Q: The target is DNA primase from Saccharicrinis fermentans, possibly just one domain of it.

Target sequence: MCEVEFVAKSGKLISALGFKNDKGGYEMRNKFTKLSISPKTISTIPGESDSLNVFEGFMDYLSALTYYKVKQLDGTTIILNGVGQKKQLIEAVPNYDQVILFGDNDTTGVEFAEEVNNKHSNVLNMADEVYPKFKDFNVFLCKVIKDNDLPISHASN

Starting minibinder: MSSASDNLLRVEIYDDPDEGLQIRIKPYPEDPQRRLNLAISFLKALIAELKKKDDDEETEKMIKAAQKALDKVEKEKNQ

Every structure and binding outcome discussed here is a computational prediction, not a measurement.

What does Asp15Val do in the binder's first strand?

A: Predicted affinity falls. Valine keeps the backbone hydrogen bond to target Gly11 and adds contact with target Leu13, so the contacts don't explain the drop. This position may prefer an acidic side chain.

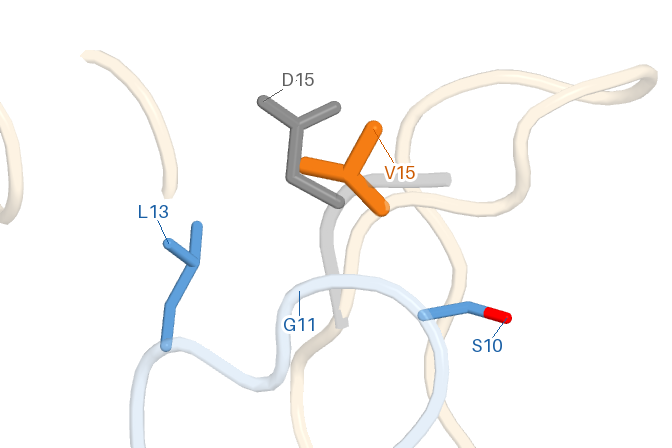
Asp15Val near target Gly11 and Leu13, with the old side chain gray, the new one orange and target residues blue. Only one of the repeated predictions is pictured each time, with dashes for its possible hydrogen bonds; some don't hold up in repeat predictions, and the text doesn't count them.

Q: What about Ala4Tyr in the binder's opening loop, with Arg10Met in the first strand?

A: The pair is predicted to be tolerated, leaving the starting design as the running best. Tyrosine rests against target Tyr61, Leu62, Leu65 and Lys71, which alanine only grazed, while position 10 stays marginal. Either the added contact is worth little or losing arginine offsets it.

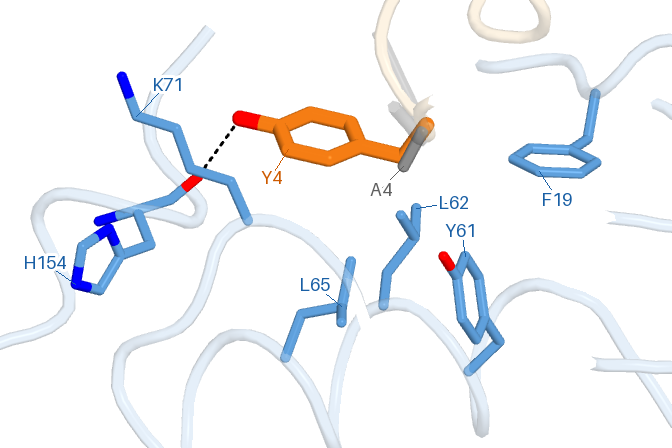
Ala4Tyr with target Tyr61, Leu62, Leu65 and Lys71.

Q: And Asn7Tyr in that loop, with Ile13Val in the first strand?

A: Predicted affinity rises, and this becomes the running best. Like asparagine, tyrosine touches target Phe19 and pairs backbones with Lys20. It also lies against target Lys20 and Ile45, and trades a hydrogen bond to the Lys20 backbone for one to the Thr44 backbone. Valine preserves isoleucine's contacts with target Leu13 and Ile14. The ring's reach is the likelier cause, though the replacements aren't separated.

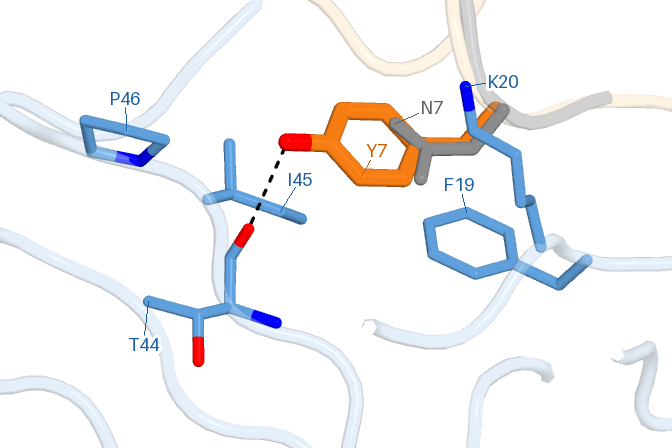
Asn7Tyr with target Phe19, Lys20, Thr44 and Ile45.

Q: How does Glu12Thr fare in the first strand?

A: It is predicted to be damaging. Glutamate forms a salt bridge with target Lys12. Threonine still touches that lysine and gains a hydrogen bond to target Ser15, but this apparently cannot repay the lost charge pairing.

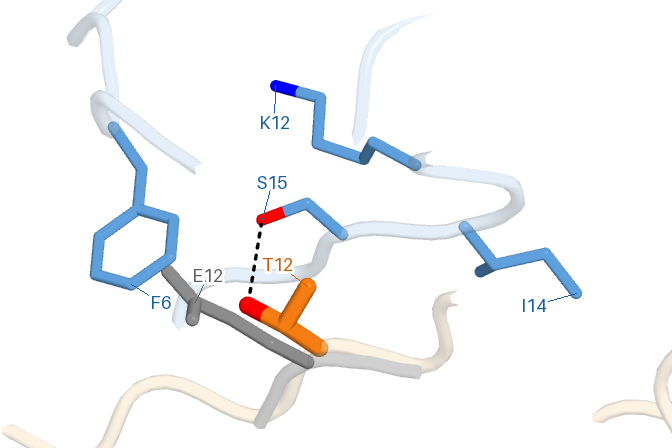
Glu12Thr with target Lys12 and Ser15.

Q: What follows from Tyr14Phe, further along that strand?

A: Predicted affinity falls. Both rings only brush target Lys12 and Leu13, although removing the hydroxyl ends a faint contact with target Gly11, and binder Leu9 loses target Met28. The local contacts offer no clear explanation.

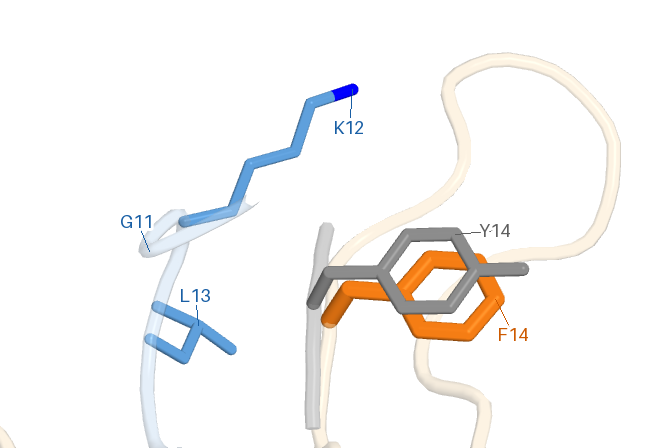
Tyr14Phe with target Gly11, Lys12 and Leu13.

Q: What about Asp15Asn, with Ala66Leu in the binder's second helix?

A: This variant is predicted to be damaging. Asparagine retains the backbone bond to target Gly11 but removes the charge. Leucine finds no stable partner, whereas alanine grazed target Ile14, and binder Lys53 and Glu58 lose target Phe32. Either replacement could be responsible.

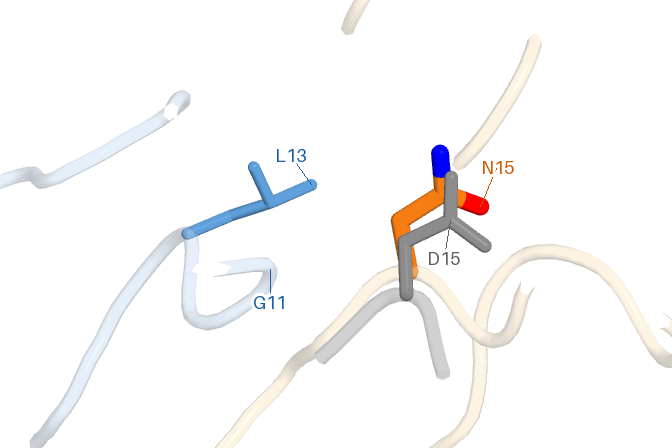
Asp15Asn with target Gly11 and Leu13.

Q: And Glu49Ala in the first helix, with Ala66Val?

A: Predicted affinity drops. Alanine scarcely reaches target Thr33, where glutamate rested, and valine makes no lasting contact. As in the Leu66 variant, binder Val13 loses target Ile14, hinting that extra bulk at 66 disturbs the fit, though neither variant isolates it.

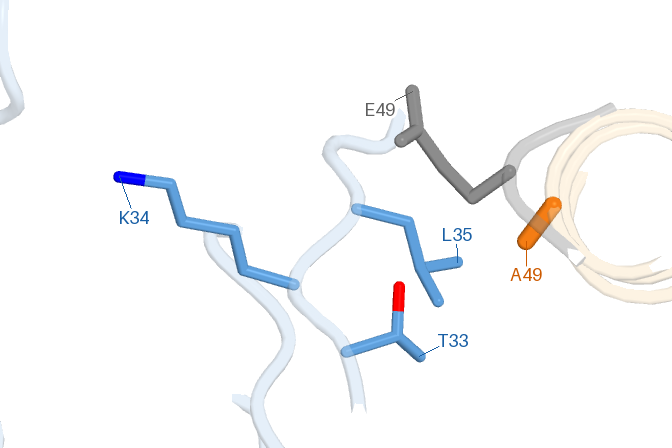
Glu49Ala with target Thr33, Lys34 and Leu35.

Q: What does Leu38Tyr do in the first helix?

A: It is predicted to be damaging. Leucine touches both Tyr26 and Ile37 of the target, while tyrosine keeps only Tyr26. The larger, flat ring probably fits this hydrophobic spot less well.

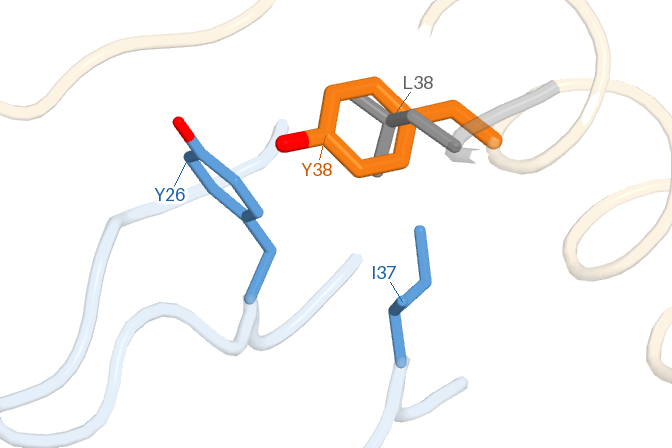
Leu38Tyr with target Tyr26 and Ile37.

Q: How about Tyr7Gln in the opening loop?

A: Predicted affinity falls. Glutamine holds on to target Phe19 and Lys20 but gives up Ile45 and the hydrogen bond to Thr44. Despite new contacts elsewhere, this lone replacement suggests that tyrosine's long ring and hydroxyl matter.

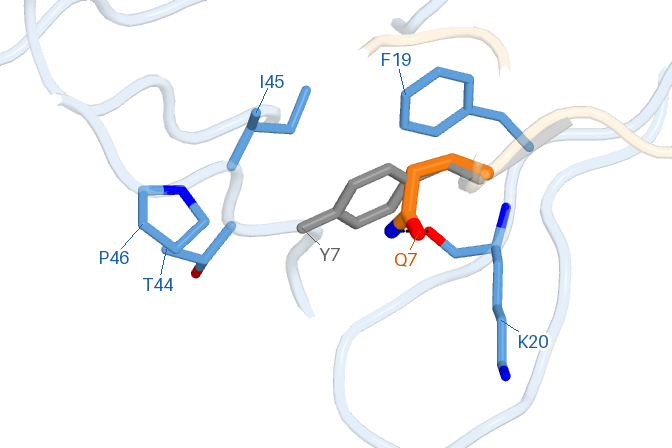
Tyr7Gln with target Phe19, Lys20, Thr44 and Ile45.

Q: And Tyr7Ile together with Arg10Gly?

A: Predicted affinity falls sharply, and the binder can't be placed reliably, so its new contacts are unknown. Isoleucine lacks the hydroxyl to bond with target Thr44. Glycine removes the side chain that lay against target Leu17 and may also loosen the strand.

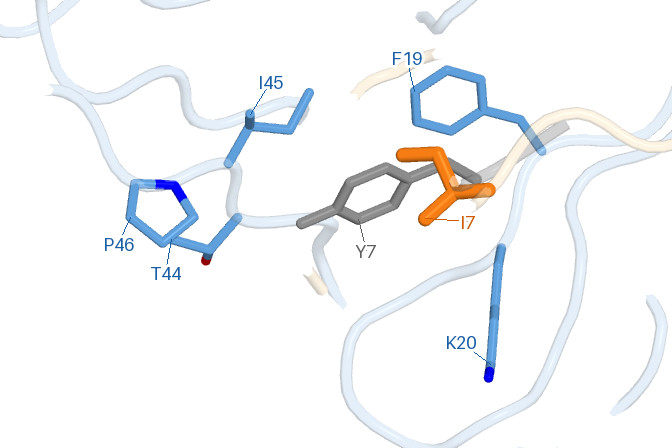
Tyr7Ile with target Phe19, Lys20, Thr44 and Ile45.

Q: What happens with Leu9Glu in the first strand, plus Leu38Tyr?

A: The pair is predicted to be severely damaging, with no dependable bound structure. Leu9 normally nestles against target Gly18, Tyr26 and Met28, where burying a charge would be costly. Leu38Tyr alone does less harm, so the glutamate probably deepens the loss.

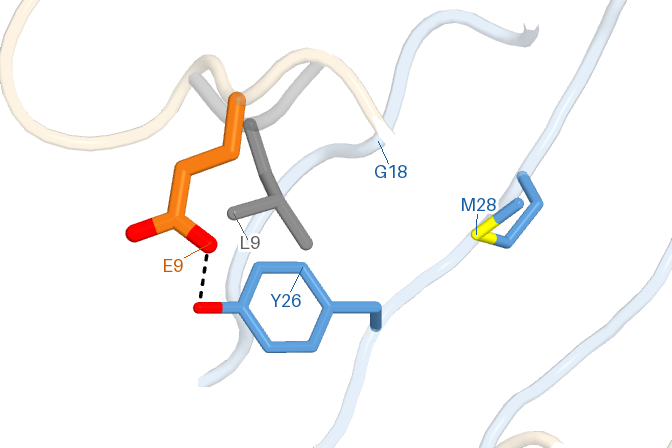
Leu9Glu with target Gly18, Tyr26 and Met28.

Q: What about Asp15Glu, with Ala65Leu in the second helix?

A: They are predicted to be advantageous, and both join the running best. Leucine settles against target Leu13 and Ile14, where alanine only skimmed Leu13, and binder Met62 gains contact with Ile14. Glutamate keeps the charge but loses the backbone bond to target Gly11. Better hydrophobic packing is a plausible cause, though credit can't be divided.

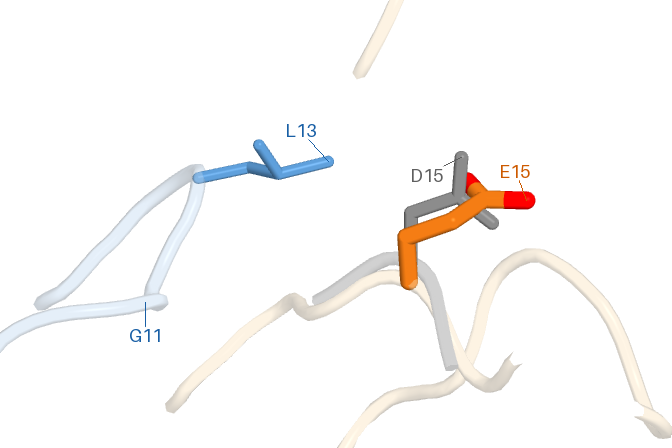
Asp15Glu with target Gly11 and Leu13.

Q: How do Tyr7Leu and Leu9Gln fare together?

A: Predicted affinity plunges, and no trustworthy pose emerges. Leucine cannot supply tyrosine's hydrogen bond to target Thr44, and glutamine brings a polar amide to the site by target Tyr26 and Met28. Two neighboring anchors probably weaken at once.

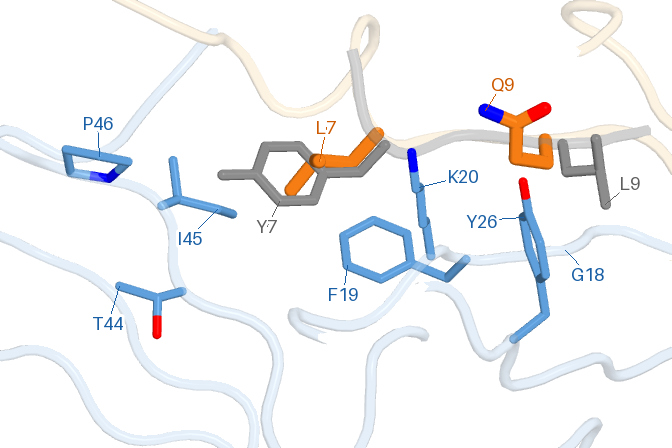
Tyr7Leu and Leu9Gln with target Phe19, Tyr26, Thr44 and Ile45.

Q: And Leu50Met in the first helix, with Lys53Glu in the following loop?

A: These are predicted to be highly damaging. Leucine brushed target Phe32 and lysine hydrogen-bonded to its backbone, but neither new residue holds a contact. Glutamate cannot donate such a bond. Binder Leu8, Leu38 and Glu49 also lose contacts, suggesting a wider disturbance.

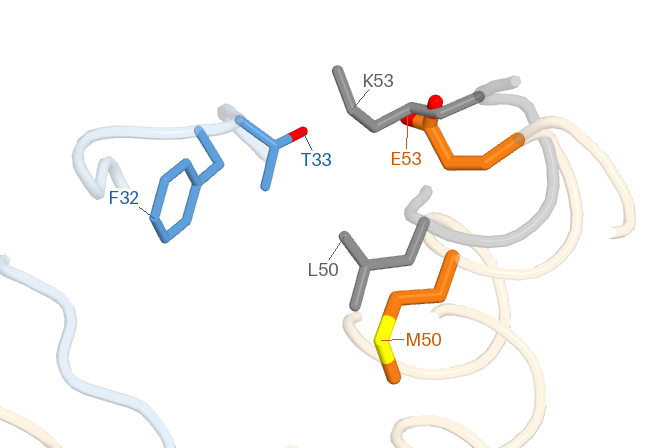
Leu50Met and Lys53Glu with target Phe32 and Thr33.

Q: What comes of Tyr14Ala with Leu65Glu?

A: Predicted affinity falls. Alanine touches target Lys12, where tyrosine only skirted Gly11 and Leu13. Glutamate at 65 loses target Ile14 and hardly reaches Leu13. A charge probably suits that hydrophobic pair poorly, but losing the tyrosine may contribute too.

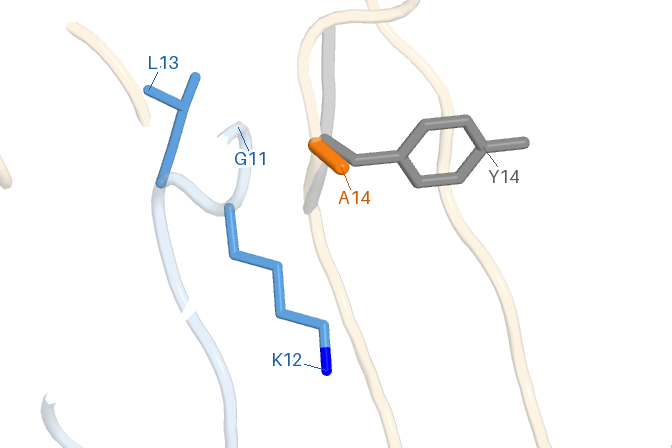
Tyr14Ala with target Gly11, Lys12 and Leu13.

Q: What does Ser41Asp do in the first helix?

A: It is predicted to be advantageous and enters the running best. Serine grazed target Ile37, and aspartate only grazes target Tyr26, so direct contact doesn't explain the gain. The binder seems to reseat: its Ala4, Tyr14 and Tyr28 gain target Tyr61, Lys12 and Leu17 respectively, while other contacts lapse, including binder Leu38 with target Ile37.

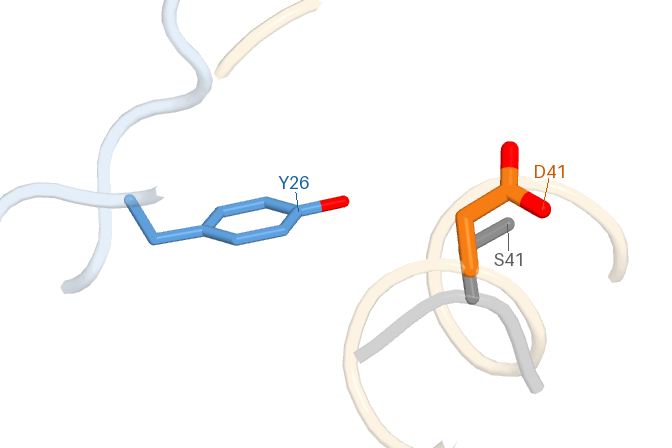
Ser41Asp near target Tyr26, with the old binder laid onto the new pose.

Q: How about Leu21Phe in the second strand, with Leu38Ile?

A: Predicted affinity is about unchanged, and neither is kept. Phenylalanine meets target Gly11, whereas leucine only brushed target Leu13. Isoleucine at 38 loosens the contact with target Tyr26, and binder Phe42 loses its hydrogen bond to that residue. Gains and losses may cancel.

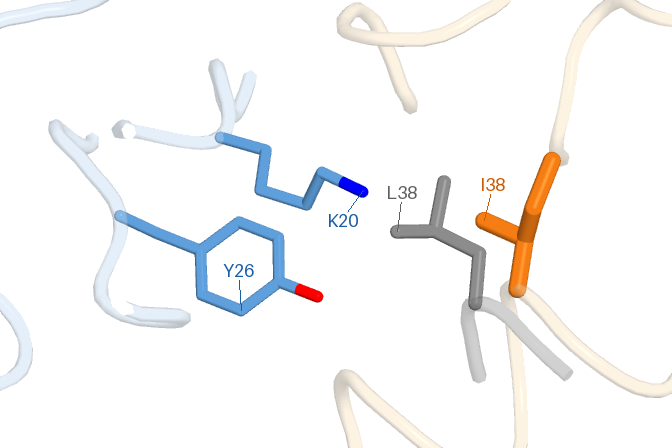
Leu38Ile with target Lys20 and Tyr26.

Q: And Ala4Glu with Tyr7Met?

A: Predicted affinity falls steeply. Glutamate touches target Tyr61 as alanine did. Methionine keeps target Phe19, Lys20 and Ile45 and adds Ser43, but lacks the hydrogen bond to Thr44. That missing bond, the lost ring or the new charge at 4 could each contribute.

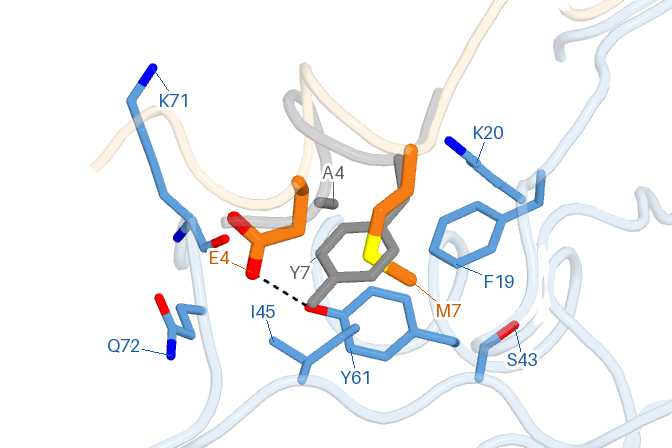
Ala4Glu and Tyr7Met with target Phe19, Lys20, Ile45 and Tyr61.

Q: Which design comes out best overall?

A: The one carrying Asn7Tyr, Ile13Val, Asp15Glu, Ser41Asp and Ala65Leu. Its predicted affinity is far above the starting design's, and its interface is modelled with confidence.

Its sequence is: MSSASDYLLRVEVYEDPDEGLQIRIKPYPEDPQRRLNLAIDFLKALIAELKKKDDDEETEKMIKLAQKALDKVEKEKNQ

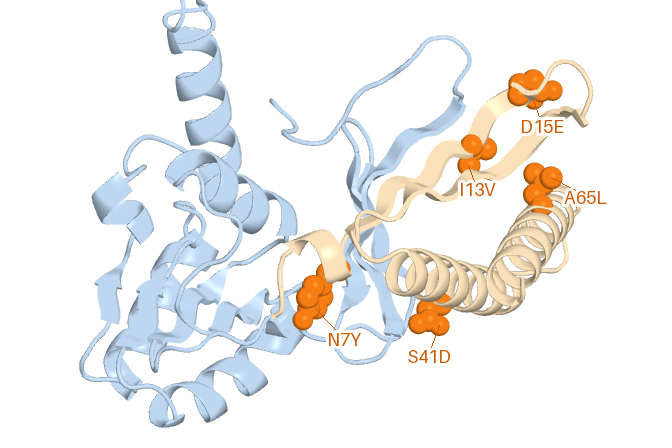
The whole final complex, with the target pale blue, the binder pale orange and side chains that differ from the start as orange spheres.

Q: What does this target want from a binder?

A: The predictions favor an extended segment whose backbone, at positions 7, 9, 11 and 13, pairs with the target between Leu13 and Lys20. Position 7 does best with tyrosine, reaching target Ile45 and Thr44, and position 12 with an acid facing target Lys12. Hydrophobic side chains line the strand: binder Leu8 meets target Leu17, Phe19 and Leu62, Leu9 meets Tyr26, and Val11 meets Met28.

The binder's first helix completes the interface, with Leu38, Phe42, Ala45 and Leu46 covering target Tyr26, Met28 and Ile37, and Glu49 hydrogen-bonding to target Ser38. Binder Tyr14 and Asp41 are favored for less obvious reasons. Glu15 and Leu65 help as a pair, although neither keeps a firm contact in the final model.

The predictions argue against replacing binder Tyr7 or Tyr14, neutralizing 12 or 15, and putting tyrosine at 38. From paired replacements only, they also discourage polar residues at 9, bulk at 66, glutamate at 65, and Leu50Met with Lys53Glu.